# Shaping a nanobody against a LAGLIDADG domain protein

An arginine stood out on a loop of the target, a long, positively charged side chain in a site otherwise built mostly from helices. The target was a homing endonuclease LAGLIDADG domain-containing protein from unclassified Nitrososphaerota, possibly a single domain of it, and the binder was a nanobody of 119 residues. Every structure and binding effect described here was predicted by computation, not measured.

Target sequence: MGAMAALAAEMDRREREDMTPMRLLVLLLGTMGEIKHKTRLQKYAFLADSQYSQSQDGSKTKDLVCRWKLHRCGPFSEYLDLCVREAMDARLVTASEIRANKSRHTTYRLTVRGNAEHRRLLQSRKRVSRSIRGLLARFQHDSSEAALAKLVAKTTLETNLPGPAHAAC

Starting nanobody: EVQLVESGGGLVQAGGSLRLFCAASGFDVRHYYMAWLRQAPGKRREWVALIKPNGRTYYAKSVKDRFTISRDNAKNTVSLQMNSLKPEDTAIYFCAKISPLADDYQFSWGQGTQVTVSS

Here is the predicted structure of the unmutated complex.
Amino acid sequence: MGAMAALAAEMDRREREDMTPMRLLVLLLGTMGEIKHKTRLQKYAFLADSQYSQSQDGSKTKDLVCRWKLHRCGPFSEYLDLCVREAMDARLVTASEIRANKSRHTTYRLTVRGNAEHRRLLQSRKRVSRSIRGLLARFQHDSSEAALAKLVAKTTLETNLPGPAHAAC
Amino acid sequence: EVQLVESGGGLVQAGGSLRLFCAASGFDVRHYYMAWLRQAPGKRREWVALIKPNGRTYYAKSVKDRFTISRDNAKNTVSLQMNSLKPEDTAIYFCAKISPLADDYQFSWGQGTQVTVSS
Repeated sequence: MGAMAALAAEMDRREREDMTPMRLLVLLLGTMGEIKHKTRLQKYAFLADSQYSQSQDGSKTKDLVCRWKLHRCGPFSEYLDLCVREAMDARLVTASEIRANKSRHTTYRLTVRGNAEHRRLLQSRKRVSRSIRGLLARFQHDSSEAALAKLVAKTTLETNLPGPAHAAC
Repeated sequence: EVQLVESGGGLVQAGGSLRLFCAASGFDVRHYYMAWLRQAPGKRREWVALIKPNGRTYYAKSVKDRFTISRDNAKNTVSLQMNSLKPEDTAIYFCAKISPLADDYQFSWGQGTQVTVSS
């Protein structure tokens, strides 16, 4: 770990920015074990990012860490998508394809190295880790696809995301 | 492949200004912590300025209010505007990319560009 890495970590702590897209991704997959489909990954990350941001104090706020935009079919983060690719290149995340009939479904999970990083994150970033795991527990307990879609739609309205005013599914 | 190429260094009189540029390729500067470091002769490398993906900037005490880090996402460059230069600012200046992992950071830097400030 070099001097610049220590500086970056200190700046994040001074601004109380314990959350990053990479930490969110690792916490999502570490807590859920796996996430099927990119769209589900984006939805869970959007909900967690939004609710974690609201739980920080501060009426102000805030930029969500993943920089969400309205896309064709709801909130999407190109930044999170890039972080997934970075995590795969760093061997923290693996994606496997499952073919069913005429479609392909990607399943994301942590590698052995990714799980080790997850365990260290639980120790070194206890507050953000506890918060995200608590949010995810609520989503998993009662989440059908319809319930998840309804919660995402509600949260989208509350966050007033930038994007094409006329483009929606 | 990740590449960082610094330019814009040179000789300048004390009190003068200079603007450094860092051309990045192989990645998008807006998604990473980007930084300038410097190494004066006989001294250890030290950080100078930092810009986060969210655009917030930070400066070492010795350069605060004199130097400004900025980035141009369309050109994929990072810049350092240096004003009110002093002889002690003489150093090789390096552009760095910092990639946050979950609990660690990775970084890369370029070859550097020489800045010499004469009295």

Numbering runs sequentially along each chain, without an antibody scheme. At the start, that arginine, target Arg67, lay against CDR1 and CDR2. Both loops also reached the target's N-terminal helix, while CDR3 stretched from that helix to target Ser124. Each candidate was built on the best design so far, called the baseline.

## The CDR tyrosines and position 103

The first candidate combined R30S, Y32V and Y105F. In CDR1, Arg30 had grazed target Arg67 and Glu78, and Tyr32 had packed against and hydrogen-bonded to target Glu86. In CDR3, Tyr105 had covered target Ala5, Ala8 and Ala9 and hydrogen-bonded to Asp12 and Arg23. With these changes, the nanobody was predicted to bind worse. No reliable pose emerged, so the loss of the tyrosine hydroxyls was only a possible cause.

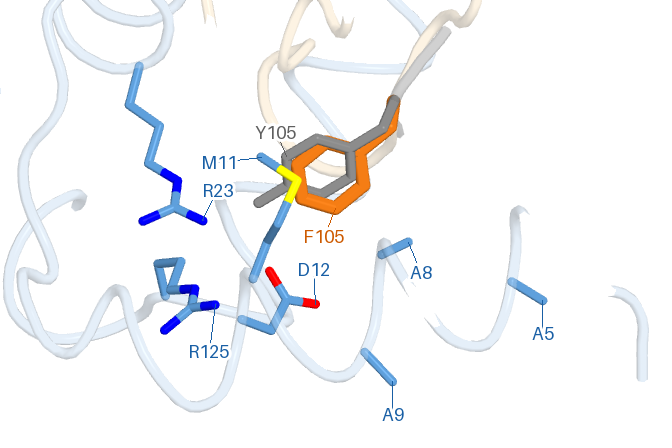
Y105F, with the old side chain in gray and the new in orange, near target Ala8, Asp12 and Arg23 in blue. Throughout, dashed lines are the polar contacts of just the one model drawn; the description keeps to bonds found in a majority of the models.

The next changes were Y32F, Y58G and D103E. Binder Tyr32 had bonded to target Glu86, CDR2 Tyr58 had rested on target Met11 and bonded to Glu15, and CDR3 Asp103 had bonded to target Ser124. Judged against the baseline, the set diminished predicted binding. The model could not place this binder with confidence, and no single change could be blamed.

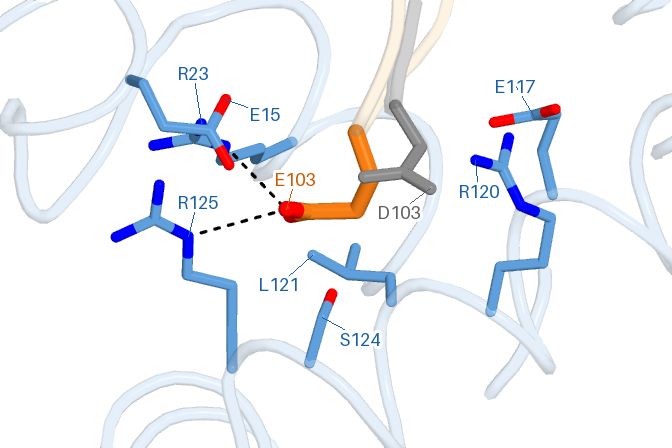
D103E among target Glu117, Arg120, Leu121 and Ser124.

D103T alone then replaced the aspartate that had hydrogen-bonded to target Ser124. After this change the nanobody was expected to bind tighter, and it became the baseline. Thr103 hydrogen-bonded to target Glu117 through backbone and side chain and packed against Arg120 and Leu121, although binder Tyr105 lost its bond to target Arg23. Threonine probably suited the spot because its hydroxyl can donate to a glutamate, which aspartate would repel, while its methyl group adds packing.

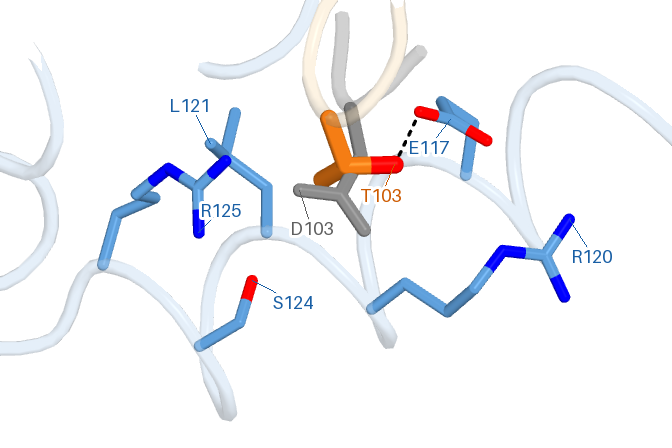
D103T beside target Glu117, Arg120, Leu121 and Ser124.

## Around target Arg67, Tyr79 and Glu86

R30E, P53T and S99V came together. Binder Arg30 and CDR2 Pro53 had made backbone hydrogen bonds with target Arg67, leaving the two arginines close, while CDR3 Ser99 had no steady partner. In the predictions these changes seemed to help greatly, and all were kept. Val99 packed against target Glu86, whereas Glu30 and Thr53 only brushed target Arg67. Binder Tyr32 reached target Leu82, and binder Tyr105 moved its hydrogen bond from target Asp12 to Glu15. Less repulsion and new packing may both have contributed, but neither was isolated.

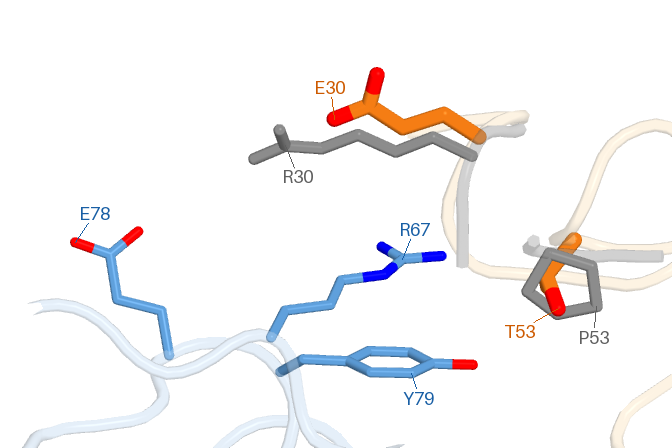
P53T and R30E near target Arg67, Glu78 and Tyr79.

The following candidate carried H31Y, Y58L and P100V. CDR1 His31 had bonded to target Arg67 and leaned on Tyr79 and Leu82. Binder Tyr58 by now lay against target Arg14, and CDR3 Pro100 skimmed target Met22. Once changed, the nanobody was predicted to bind better, and it became the baseline. Tyr31 packed across target Arg67, Tyr79 and Leu82, while Leu58 and Val100 kept their predecessors' contacts. Salt bridges appeared from binder Glu30 to target Arg67 and from binder Lys97 to target Glu86. The larger ring may have seated CDR1 better, though the gain belonged to the whole set.

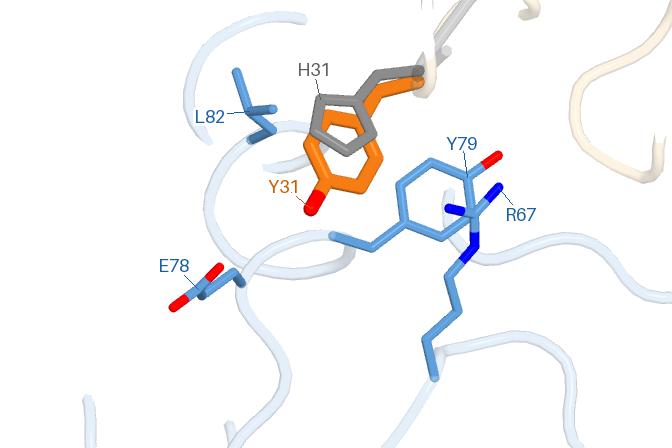
H31Y with target Arg67, Glu78, Tyr79 and Leu82.

A35W, Q106Y and F107L were tried next. CDR1 Ala35 had just reached target Leu7. In CDR3, Gln106 had grazed target Ala90 and Arg113, and Phe107 had rested on target Met4 and Leu7. Relative to the baseline, computed binding was greatly diminished, with no dependable pose. A tryptophan may not have fitted in an alanine's space, but no contacts were available to support that guess.

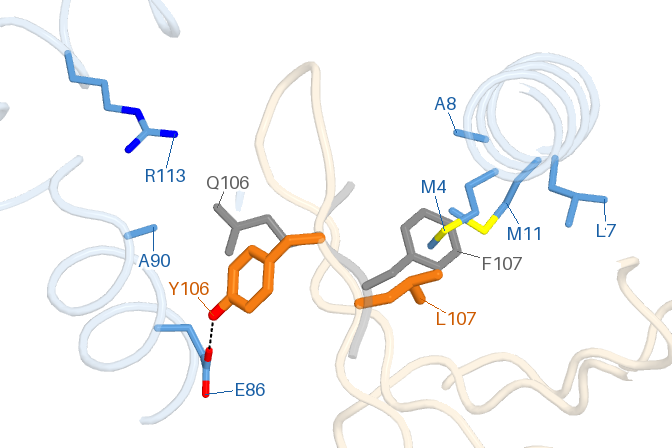
F107L and Q106Y with target Met4, Leu7, Ala90 and Arg113.

E30R restored the original residue where binder Glu30 had formed a salt bridge and a backbone hydrogen bond with target Arg67. Afterward the nanobody was expected to bind about as before, and the baseline kept Glu30. Arg30 retained the backbone bond despite the like charges. Binder Tyr31 gained a bond to target Glu78, and binder Lys97 lost its salt bridge. Charge at position 30 therefore appeared to matter little here, a warning against crediting the earlier large gain to R30E.

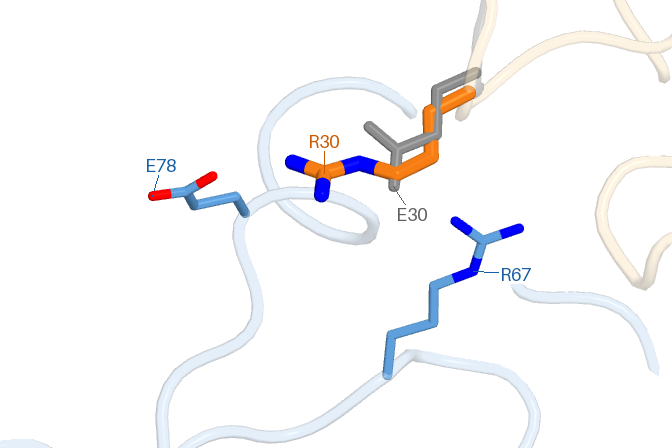
E30R next to target Arg67 and Glu78.

## CDR3 and the helices facing it

L101Y replaced a CDR3 leucine that had lain against target Ala90. The change seemed to do almost nothing to predicted binding and was not carried forward. Tyr101 additionally reached target Met22 and Leu92, but binder Ala102 lost touch with target Val26, so the packing gained and lost may have cancelled.

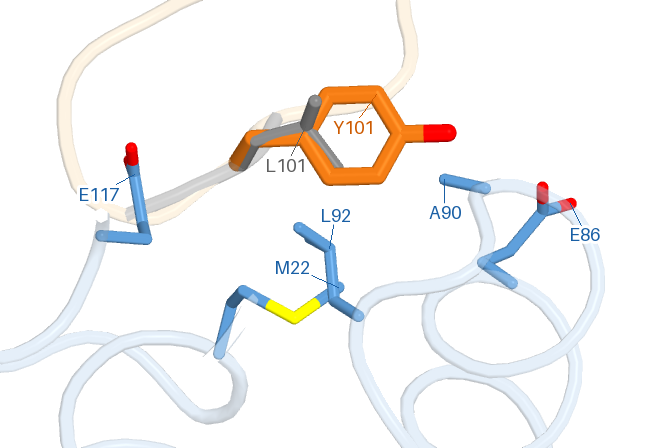
L101Y among target Met22, Ala90 and Leu92.

Another candidate joined T53Y, A102W and T103W. Binder Thr53 had hydrogen-bonded to target Arg67 and Tyr79. Binder Ala102 had nestled among target Arg23, Val26 and Glu117, with a backbone bond to Arg23, and binder Thr103 had bonded to target Glu117 while touching Arg120, Leu121 and Arg125. With these changes, the nanobody was predicted to bind far worse. Its placement was uncertain, plausibly because large rings could not fit where small residues had been closely surrounded.

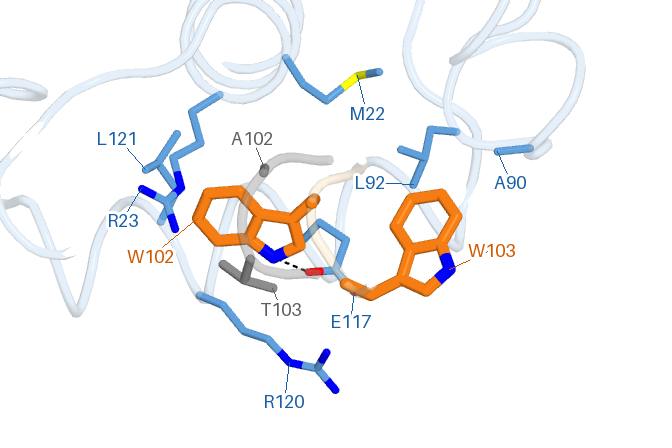
A102W and T103W near target Arg23, Glu117, Arg120 and Leu121.

Y105D altered only the CDR3 tyrosine that had packed against target Ala8 and Met11 and hydrogen-bonded to Glu15. Judged against the baseline, it sharply diminished modelled binding. Asp105 scarcely reached target Ala8 and Met11, and new contacts elsewhere did not compensate. The likely cost was losing the ring while bringing a negative charge toward target Asp12 and Glu15.

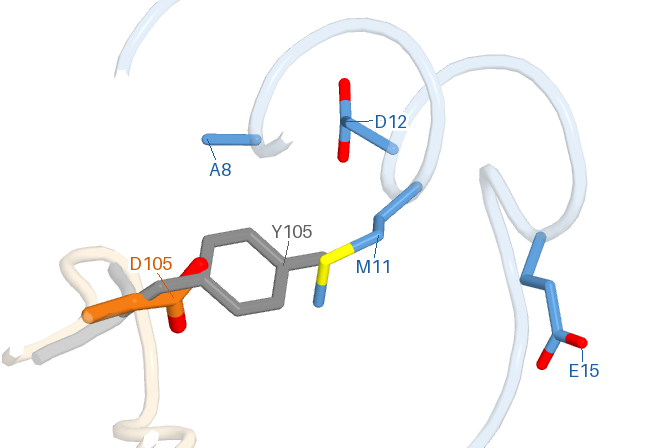
Y105D facing target Ala8, Met11, Asp12 and Glu15.

V99N, A102D and T103H followed. Binder Val99 had rested on target Glu86, while binder Ala102 and Thr103 had engaged the patch formed by target Arg23, Val26 and the Glu117 helix. After these changes the nanobody was expected to bind much more loosely. No trustworthy complex was obtained, though this snug patch may have tolerated larger, polar side chains poorly.

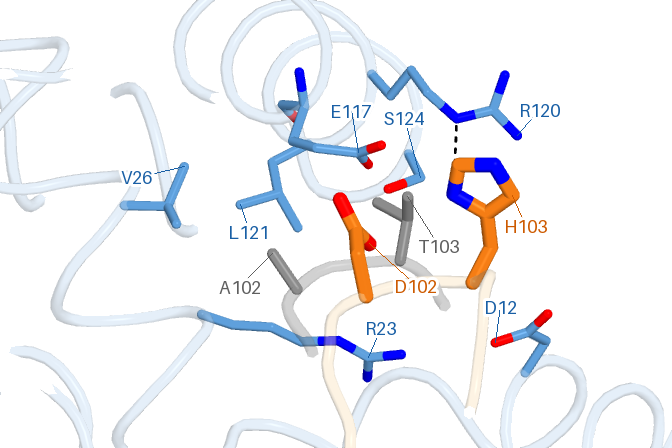
A102D and T103H with target Arg23, Val26, Glu117 and Arg120.

## The aromatic contacts and their neighbours

Y31F, Y33F and L50I formed the next candidate. Binder Tyr31 had lain on target Arg67, Tyr79 and Leu82. CDR1 Tyr33 had packed against target Met11 and Glu15, hydrogen-bonding to the latter, and CDR2 Leu50 had touched target Leu7 and Met11. The changes seemed to hurt predicted binding. Each new residue kept the old packing partners, but the bonds to target Glu15 from binder positions 33 and 105 disappeared, making them the likeliest explanation.

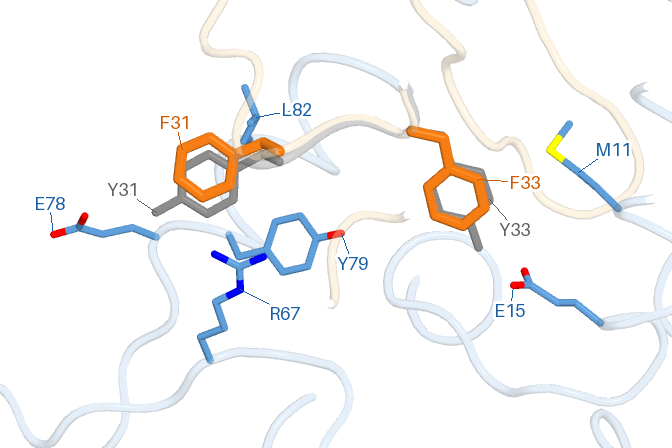
Y31F and Y33F with target Met11, Glu15, Arg67, Tyr79 and Leu82.

Then came T53Y, D104K and F107M. Binder Thr53 had bonded to target Arg67 and Tyr79, CDR3 Asp104 had brushed target Glu117, and binder Phe107 had covered target Met4 and Leu7. So changed, the nanobody was predicted to bind worse. Tyr53 packed against target Pro21 and Tyr79, with a backbone bond to the latter. Lys104 formed a salt bridge with target Glu117 but sat near Arg120, and Met107 touched only target Met4. Repulsion and lost packing may have outweighed the new contacts.

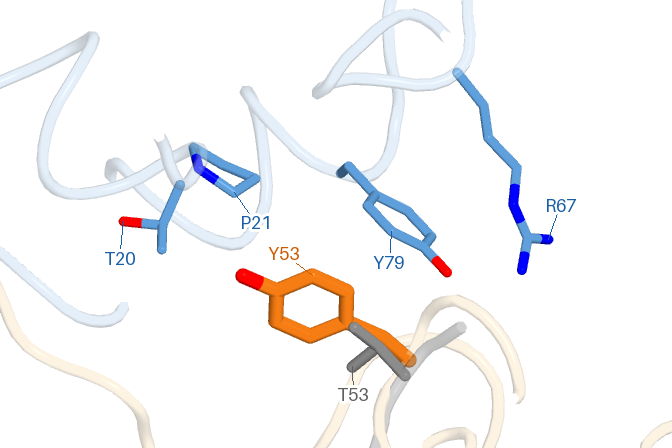
T53Y beside target Thr20, Pro21, Arg67 and Tyr79.

Y105W exchanged the ring that had rested on target Ala8 and Met11 and bonded to Glu15. Compared with the baseline, it conferred weaker computed binding. Trp105 kept the packing but not the hydrogen bond, and binder Lys97 and Ile98 lost contacts too. An aromatic surface alone was apparently insufficient, which pointed to the value of tyrosine's size and hydroxyl.

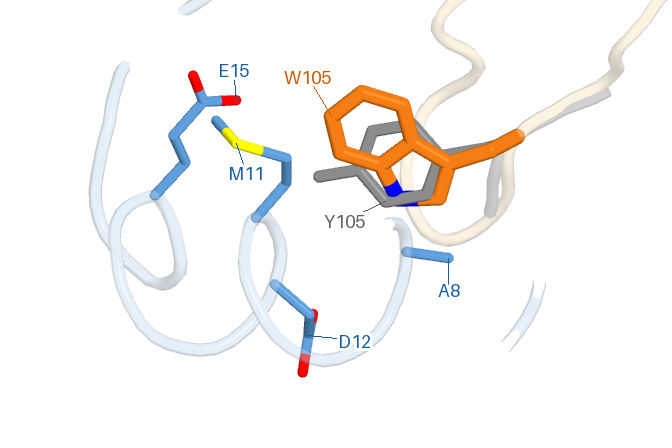
Y105W facing target Ala8, Met11, Asp12 and Glu15.

Y32K, L50M and F107Y were made together. Binder Tyr32 had bonded to target Glu86, binder Leu50 had touched target Leu7 and Met11, and binder Phe107 had covered target Met4 and Leu7. Afterward the nanobody was expected to bind more loosely. Lys32 formed a salt bridge with target Glu86 as binder Lys97 lost its own, and Tyr107 bonded to the backbone of target Met4. Neither Met50 nor Tyr107 packed against target Leu7, and binder Tyr105 lost its bond to target Glu15. These losses probably exceeded the gains.

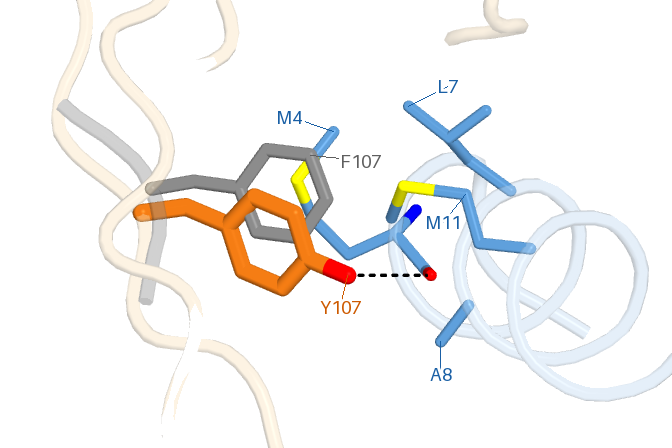
F107Y near target Met4, Leu7, Ala8 and Met11.

A further candidate carried Y31I, A102K and D104E. Binder Tyr31 had spanned target Arg67, Tyr79 and Leu82, binder Ala102 had sat against target Arg23, Val26 and Glu117, and binder Asp104 had grazed that glutamate. In the predictions these changes seemed to hurt badly, and the pose was unresolved. A lysine crowded against target Arg23 was one possible cause, consistent with the other candidates that enlarged position 102.

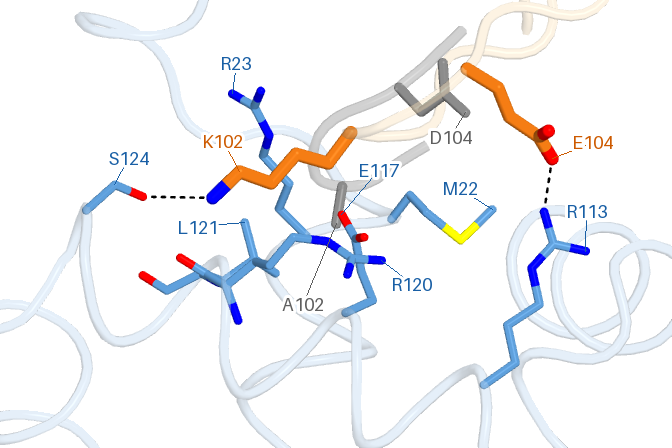
A102K and D104E among target Arg23, Arg113, Glu117 and Arg120.

## The interface as a whole

The best design was the fifth candidate, carrying R30E, H31Y, P53T, Y58L, S99V, P100V and D103T. It was predicted to bind far better than the start, with a confidently modelled interface.

Final nanobody: EVQLVESGGGLVQAGGSLRLFCAASGFDVEYYYMAWLRQAPGKRREWVALIKTNGRTLYAKSVKDRFTISRDNAKNTVSLQMNSLKPEDTAIYFCAKIVVLATDYQFSWGQGTQVTVSS

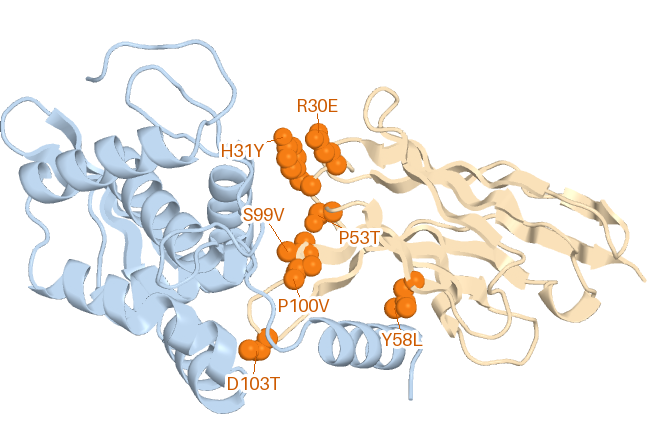
The final complex, with the target in pale blue, the binder in pale orange and side chains that differ from the start as orange spheres.

The clearest preferences came from single changes. The predictions favored threonine over aspartate at binder position 103, beside target Glu117, and tyrosine at 105, packing against the N-terminal helix while bonding to target Glu15. Position 30 accepted either glutamate or arginine, and 101 either leucine or tyrosine.

Less directly, the predictions favored binder tyrosines at 31 against target Arg67 and Tyr79, at 32 against target Glu86, and at 33 against target Glu15. They also favored compact binder residues in Thr53, Val99 and Ala102, and nonpolar Leu50 and Phe107 over target Leu7. They went against candidates that put bulk or charge at 102, large rings at 35, 53 or 103, or an acid at 105, and against those that gave up hydrogen bonds to target Glu15 or packing on target Leu7.